# Minibinder edits against a Ferruginibacter Hpt domain

Target, an Hpt domain-containing protein from Ferruginibacter sp.: MIIMEQRLFDLSLLEQIDDKGFIAEILVIYLQDTHRELEQMKRASDTGDTGTIYKTAHKLKGSTGMLQANKLCAILNQIEKIAKDGSETCQLHKLVLTALNEFAQLKTALELHLQKMLTAAPAI

Starting minibinder, 85 residues: SSVLEEIEEFIRLLERLAERIPLDPQEAAAIKFAIMLAELAKKKVKATDDEEAKERLWRQVKKTARKVLSGNDEVYDAVEEFFNR

Predicted complex (target, then binder):
Amino acid sequence: MIIMEQRLFDLSLLEQIDDKGFIAEILVIYLQDTHRELEQMKRASDTGDTGTIYKTAHKLKGSTGMLQANKLCAILNQIEKIAKDGSETCQLHKLVLTALNEFAQLKTALELHLQKMLTAAPAI
Amino acid sequence: SSVLEEIEEFIRLLERLAERIPLDPQEAAAIKFAIMLAELAKKKVKATDDEEAKERLWRQVKKTARKVLSGNDEVYDAVEEFFNR
Repeated sequence: MIIMEQRLFDLSLLEQIDDKGFIAEILVIYLQDTHRELEQMKRASDTGDTGTIYKTAHKLKGSTGMLQANKLCAILNQIEKIAKDGSETCQLHKLVLTALNEFAQLKTALELHLQKMLTAAPAI
Repeated sequence: SSVLEEIEEFIRLLERLAERIPLDPQEAAAIKFAIMLAELAKKKVKATDDEEAKERLWRQVKKTARKVLSGNDEVYDAVEEFFNR
């Protein structure tokens, strides 16, 4: 049996734009905003603020979905569902830490992709 | 109207749609993403003298915006109407 490894992201939605610098700016903004929002979510989980966790997870699920970063999206979806219910704050805190760890892996992969994209010969 | 004028009008349209249409957070995030695409396109168009390059960039950005905004029918219909005017 061959197991296909799921990609950390898929930029096909953005790659219709034939401008690597333009795509690079989008990715930099995404990384900065997502890092900030995940740190806010972590702080909210430390204080039991499930309302903020819900709203932030729902927002990040949308923006992360545009990069087809399905692993992070799946974690954000779990966080969103549990935060909406409000009943399992210990599991919620653990899931937020899991999202931060997955984002760190996504960030590393995206930064490597950016480096390759910006040092390659210009597309014709 | 020039590419720059069309981009500016599109941003205003999206801002009005985000204000008037009840959107869930994913749909609101999609509009914010489309506005970011258009703002970056505006910045690039202002910095470029090549009219063909401006038109190519904007055409490509519009394609992506259509896909990004496909999750809400009212938003999508307004965007299509704008792009086809």

The target site has a hydrophobic patch, including Leu13, Leu14, Phe22, Ile26 and Met66, bordered by acidic Asp18 and Asp19 in a loop and Glu25 in a helix. The binder meets it with helices 2 and 3. All structures and binding outcomes here are computed, not measured. Each candidate is compared with the baseline, the best design so far.

## 1. p.Pro25Trp

Consider p.Pro25Trp, which is predicted to leave binding about the same. In binder helix 2, proline rests against target His58, while tryptophan lies against target Lys61 instead. The larger ring seems only to trade one contact for another, and the baseline stays.

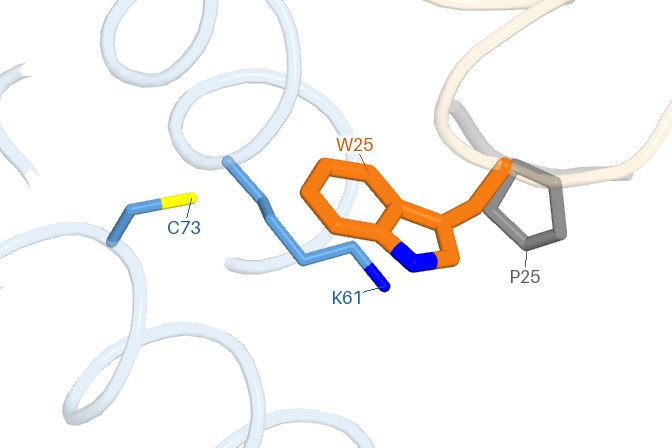
p.Pro25Trp near target Lys61 and Cys73, with the old binder laid onto the new pose (old side chain gray, new orange, target blue). Here and below, any dashes link polar atoms that lie close in one sampled model; the text counts only contacts that most of the models share.

## 2. p.Gln60Val

p.Gln60Val in the binder is expected to lower affinity for the target. Gln60, in helix 3, touches target Ile17 and Asp18 and hydrogen bonds to the Asp18 backbone. Valine's side chain cannot form that bond, a plausible cause, though the candidate has no reliable pose to inspect. The edit is dropped.

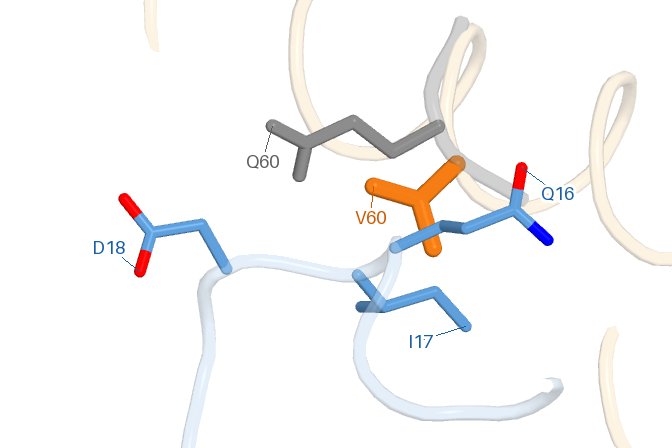
p.Gln60Val laid onto the earlier design's pose, with target Gln16, Ile17 and Asp18.

## 3. p.Lys44Glu

p.Lys44Glu seems to diminish predicted affinity sharply. Lys44, in binder helix 2, forms a salt bridge with target Asp19. Glutamate would replace that attraction with repulsion, which may be why the candidate cannot be placed with confidence. Lysine stays.

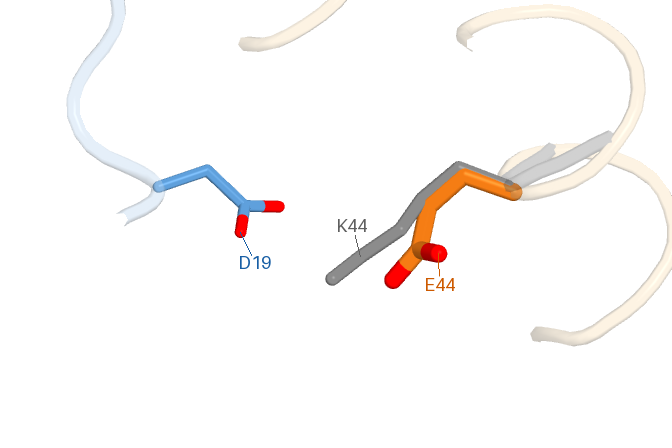
p.Lys44Glu laid onto the earlier design's pose, with target Asp19.

## 4. p.Lys44Arg

Think of p.Lys44Arg as an upgrade to predicted binding. Arginine keeps the salt bridge with target Asp19, adds packing against target Asp19, Gly21 and Phe22, and hydrogen bonds to the Gly21 backbone. Binder Gln60 also exchanges its packing on target Asp18 for a hydrogen bond to that side chain.

The broad guanidinium group probably helps by preserving the positive charge while offering more surface and more donors. This candidate becomes the baseline.

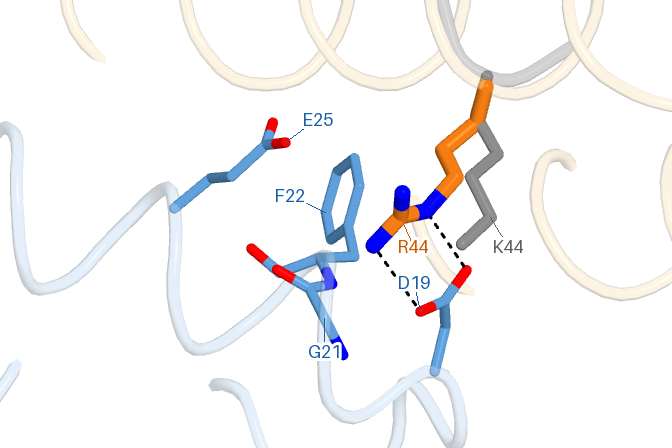
p.Lys44Arg with target Asp19, Gly21, Phe22 and Glu25.

## 5. p.Gln60Trp

The entry for p.Gln60Trp reads: greatly impaired binder, by prediction. Tryptophan gives up glutamine's hydrogen bonds to target Asp18 and settles among target Leu14, Ile17, Phe22 and Ile26. The pose shifts, separating binder Phe33 from target Leu14 and binder Val61 from target Phe22. The new packing apparently cannot repay these losses, so Gln60 stays.

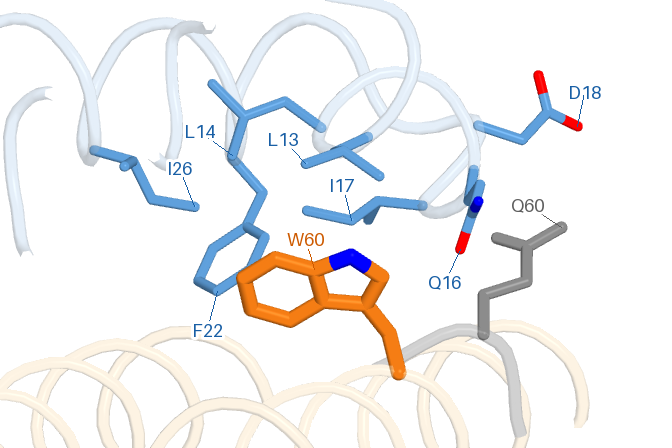
p.Gln60Trp with target Leu14, Ile17, Asp18, Phe22 and Ile26.

## 6. p.Gln60Lys

Consider p.Gln60Lys, which is predicted to worsen binding greatly. Lysine still hydrogen bonds to the backbone of target Asp18, but loses the bond to its side chain and the packing on target Ile17. Binder Thr64 and Lys67 also lose hold of target Leu13. Even beside an acidic loop, positive charge seems no substitute for the amide's fit. The baseline is unchanged.

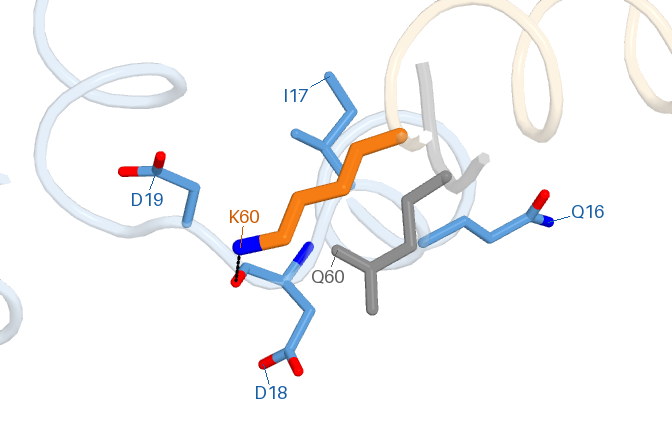
p.Gln60Lys with target Gln16, Ile17, Asp18 and Asp19.

## 7. p.Gln60Glu

p.Gln60Glu in the binder is expected to lower affinity by a wide margin. No dependable pose emerges. Glutamate has nearly glutamine's shape, but it cannot donate the hydrogen bonds to target Asp18 and would bring negative charge to an acidic loop. Shape alone appears insufficient, and the edit is discarded.

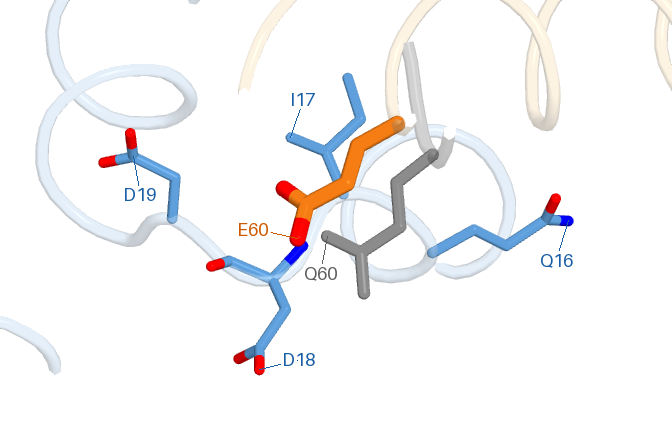
p.Gln60Glu with target Gln16, Ile17, Asp18 and Asp19.

## 8. p.Arg56Glu

p.Arg56Glu seems to diminish modelled affinity. In the baseline, Arg56 of binder helix 3 forms a salt bridge with target Asp18. Glutamate makes no lasting contact, and binder Gln60 slips from bonding with the Asp18 side chain to merely touching it. The lost charge pair is the likely cost, so Arg56 stays.

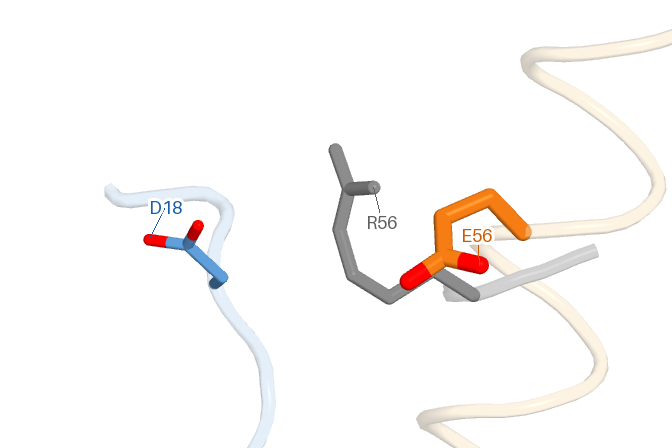
p.Arg56Glu with target Asp18.

## 9. p.Phe33Tyr

Think of p.Phe33Tyr as a major downgrade to predicted binding. Phe33, in binder helix 2, nestles against target Leu14, Ile26 and Met66. Tyrosine loses the Leu14 contact, and binder Gln60 loses its bond to the side chain of target Asp18. The added hydroxyl probably fits poorly in such nonpolar surroundings. The edit is not kept.

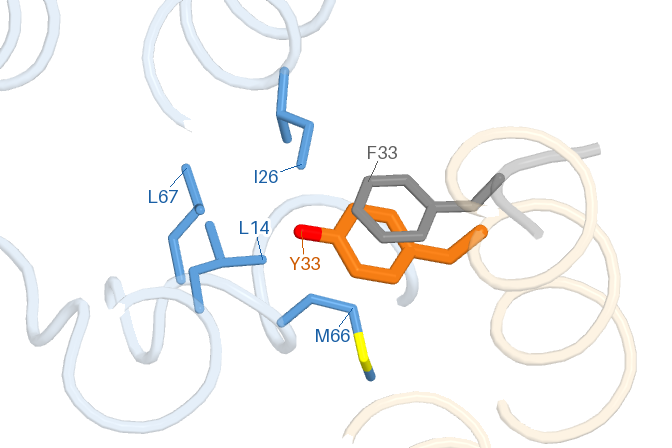
p.Phe33Tyr with target Leu14, Ile26, Met66 and Leu67.

## 10. p.Asp24Asn

For p.Asp24Asn, the computed verdict is an impaired binder. Asp24, in a binder loop, only grazes target His58, and asparagine has no consistent target contact. So faint a contact does not explain the decline. Aspartate stays.

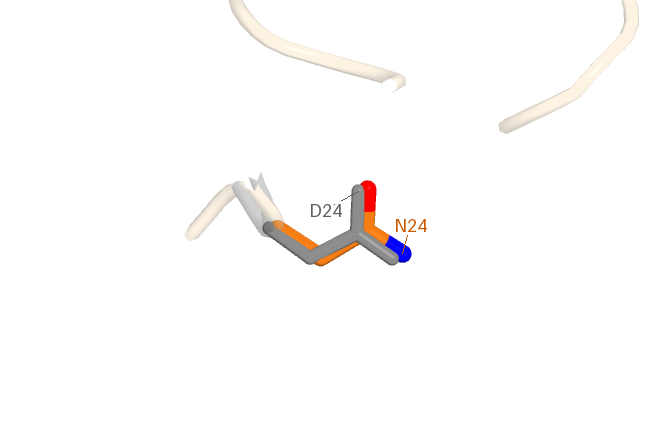
p.Asp24Asn, with the old binder laid onto the new pose and no target residue close enough to draw.

## 11. p.Leu37Phe

Consider p.Leu37Phe, which is predicted to weaken binding severely. Leu37, in binder helix 2, fits against target Phe22 and Ile26. With phenylalanine, the pose is too uncertain to assign contacts. The ring is just as nonpolar, but may be too large and rigid for the space. Leucine is retained.

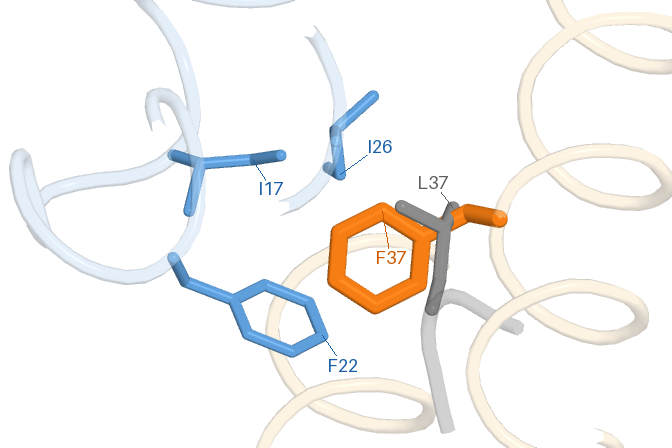
p.Leu37Phe with target Ile17, Phe22 and Ile26.

## 12. p.Leu57Asp

p.Leu57Asp in the binder is expected to lower affinity steeply. Leu57, in helix 3, covers part of target Phe22, whereas aspartate makes no stable contact. The binder shifts, and its Arg44 loses the bonds to target Asp19 and Gly21. A short, charged side chain is probably a poor partner for the aromatic ring, and a new salt bridge from binder Lys63 to target Asp18 does not compensate. The baseline stands.

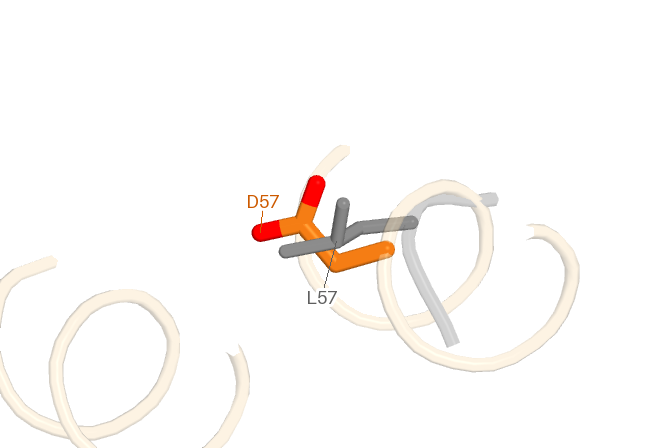
p.Leu57Asp, with the old binder laid onto the new pose and no target residue close enough to draw.

## 13. p.Leu40Ala

p.Leu40Ala seems to diminish computed affinity greatly. Leu40, in binder helix 2, spans target Phe22, Glu25, Ile26 and Ile29, and alanine falls short of Ile29. The pose moves, breaking the hydrogen bonds from binder Arg44 to target Gly21 and from binder Gln60 to target Asp18. Leucine's fit may hold those polar contacts in register. The edit is set aside.

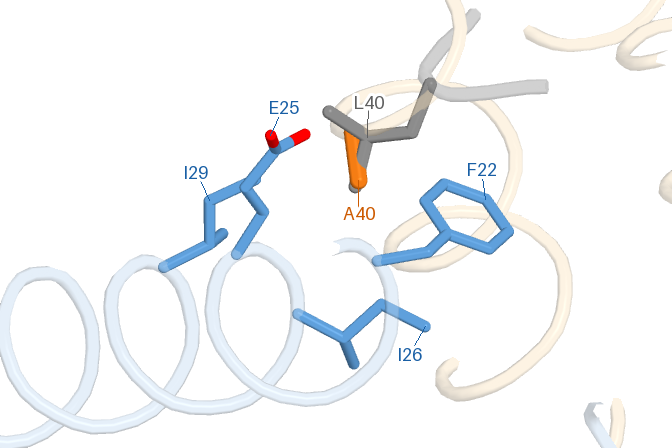
p.Leu40Ala with target Phe22, Glu25, Ile26 and Ile29.

## 14. p.Gln60Tyr

Think of p.Gln60Tyr as a large downgrade to modelled binding. The candidate lacks a trustworthy pose. Tyrosine can donate a hydrogen bond, but from the end of a rigid ring, which is unlikely to reproduce glutamine's fit against target Ile17 and Asp18. Gln60 remains in the baseline.

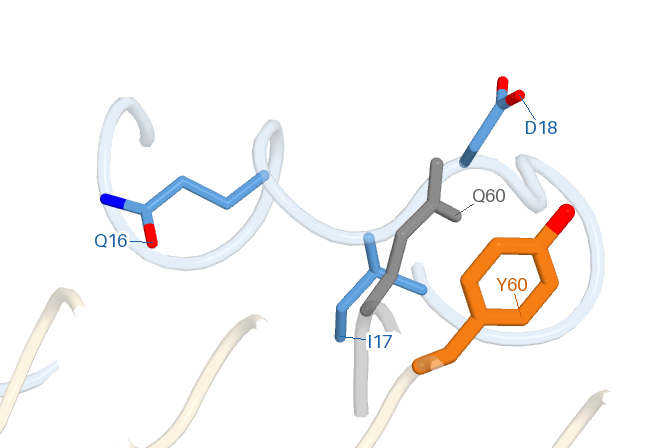
p.Gln60Tyr with target Gln16, Ile17 and Asp18.

## 15. p.Leu40Phe

The entry for p.Leu40Phe reads: impaired binder, by prediction. Phenylalanine keeps leucine's contacts with target Phe22, Ile26 and Ile29 but loses Glu25. The pose shifts, parting binder Leu37 from target Ile26 and breaking the salt bridge between binder Arg44 and target Asp19. Since alanine also displaces the binder, this position appears to need an intermediate size. Leucine stays.

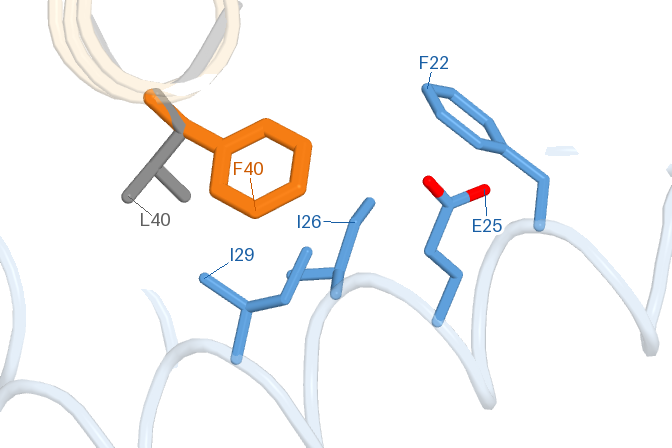
p.Leu40Phe with target Phe22, Glu25, Ile26 and Ile29, the old binder laid onto the new pose.

## 16. p.Lys63Ala

Consider p.Lys63Ala, which is predicted to improve binding. In binder helix 3, lysine and alanine alike only brush target Gln16, so the contacts do not account for the gain. Alanine's preference for helices is one possible contribution. The edit joins Arg44 in the new baseline.

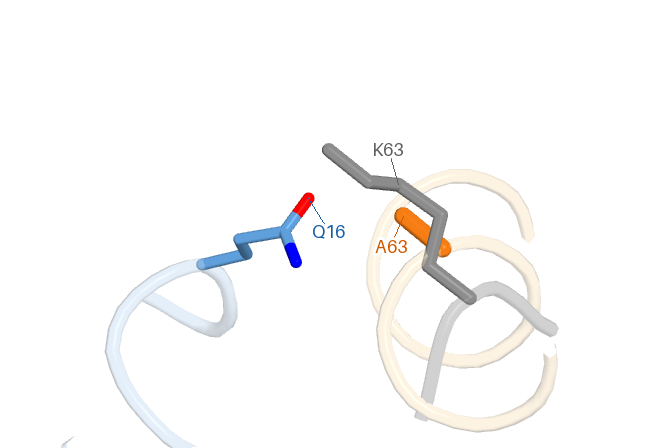
p.Lys63Ala with target Gln16.

## 17. p.Arg56Asn

p.Arg56Asn in the binder is expected to lower affinity for the target. The salt bridge with target Asp18 disappears, and the shorter, neutral asparagine finds no regular partner. Glutamate is also unfavorable here, so the shared cause is probably the loss of arginine's charge and reach. The edit is dropped.

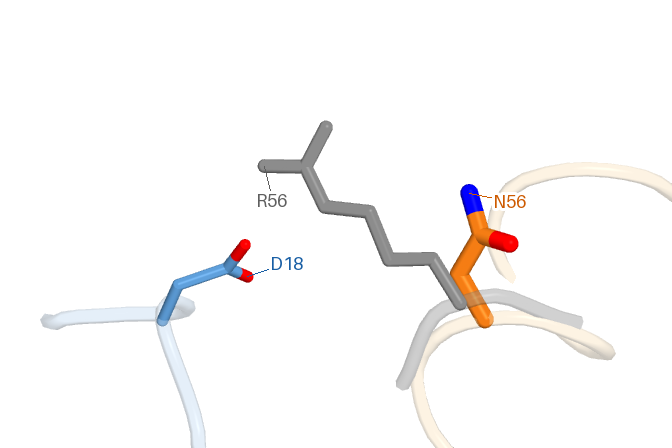
p.Arg56Asn with target Asp18.

## 18. p.Pro25Asp

p.Pro25Asp seems to enhance predicted affinity. Like proline, aspartate lies against target His58, but it also comes near target Glu80, a like charge that would ordinarily be unfavorable. The carboxylate might suit the histidine or the start of binder helix 2, though the contacts do not settle the reason. The baseline now carries Asp25, Arg44 and Ala63.

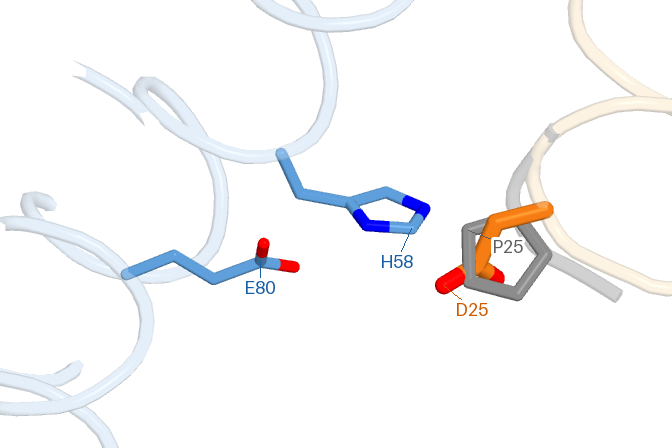
p.Pro25Asp with target His58 and Glu80.

## 19. p.Ala41Gly

Think of p.Ala41Gly as a severe downgrade to predicted binding. Ala41, in binder helix 2, lightly touches target Phe22. Glycine loses that contact, and binder Arg44 stops packing against target Gly21. These changes seem small for the effect, so glycine may also be loosening the helix. Alanine stays.

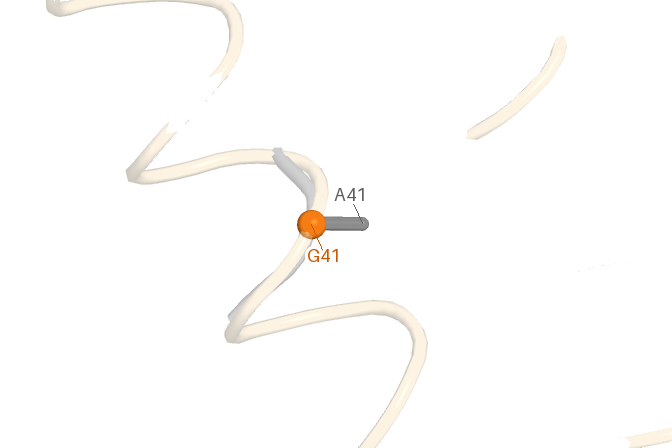
p.Ala41Gly, with the old binder laid onto the new pose and no target residue close enough to draw.

## Final design and what the target wants

The best design overall combines p.Lys44Arg, p.Lys63Ala and p.Pro25Asp. It is predicted to bind far better than the starting design, with a confidently modelled interface.

Final sequence: SSVLEEIEEFIRLLERLAERIPLDDQEAAAIKFAIMLAELAKKRVKATDDEEAKERLWRQVKATARKVLSGNDEVYDAVEEFFNR

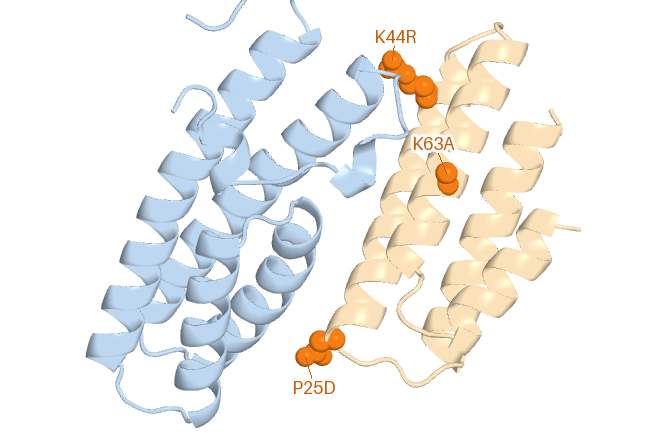
The whole final complex, with the target pale blue, the binder pale orange and the side chains that differ from the start as orange spheres.

The predictions favor closely fitted nonpolar side chains over the target's hydrophobic patch: binder Phe33 against target Leu14 and Met66, Leu37 and Leu40 against target Phe22 and Ile26, and Leu57 against target Phe22. They disfavor a hydroxyl at binder position 33, an aromatic ring at 37 or 40, a small side chain at 40, an acid at 57 and glycine at 41.

At the target's acidic loop, they favor binder Arg44 for target Asp19, and binder Arg56 and Gln60 for target Asp18. Glutamine outperforms every replacement tried at 60, and acids are best avoided at all three positions. Binder Lys43 and Lys67 also pair with target Glu25 and Glu15, though neither is tested by an edit.

At the edges, the predictions favor binder Asp24, Asp25 and Ala63, for reasons the contacts leave open. Throughout, they argue against extra bulk that adds local packing but moves the binder off its salt bridges and hydrogen bonds.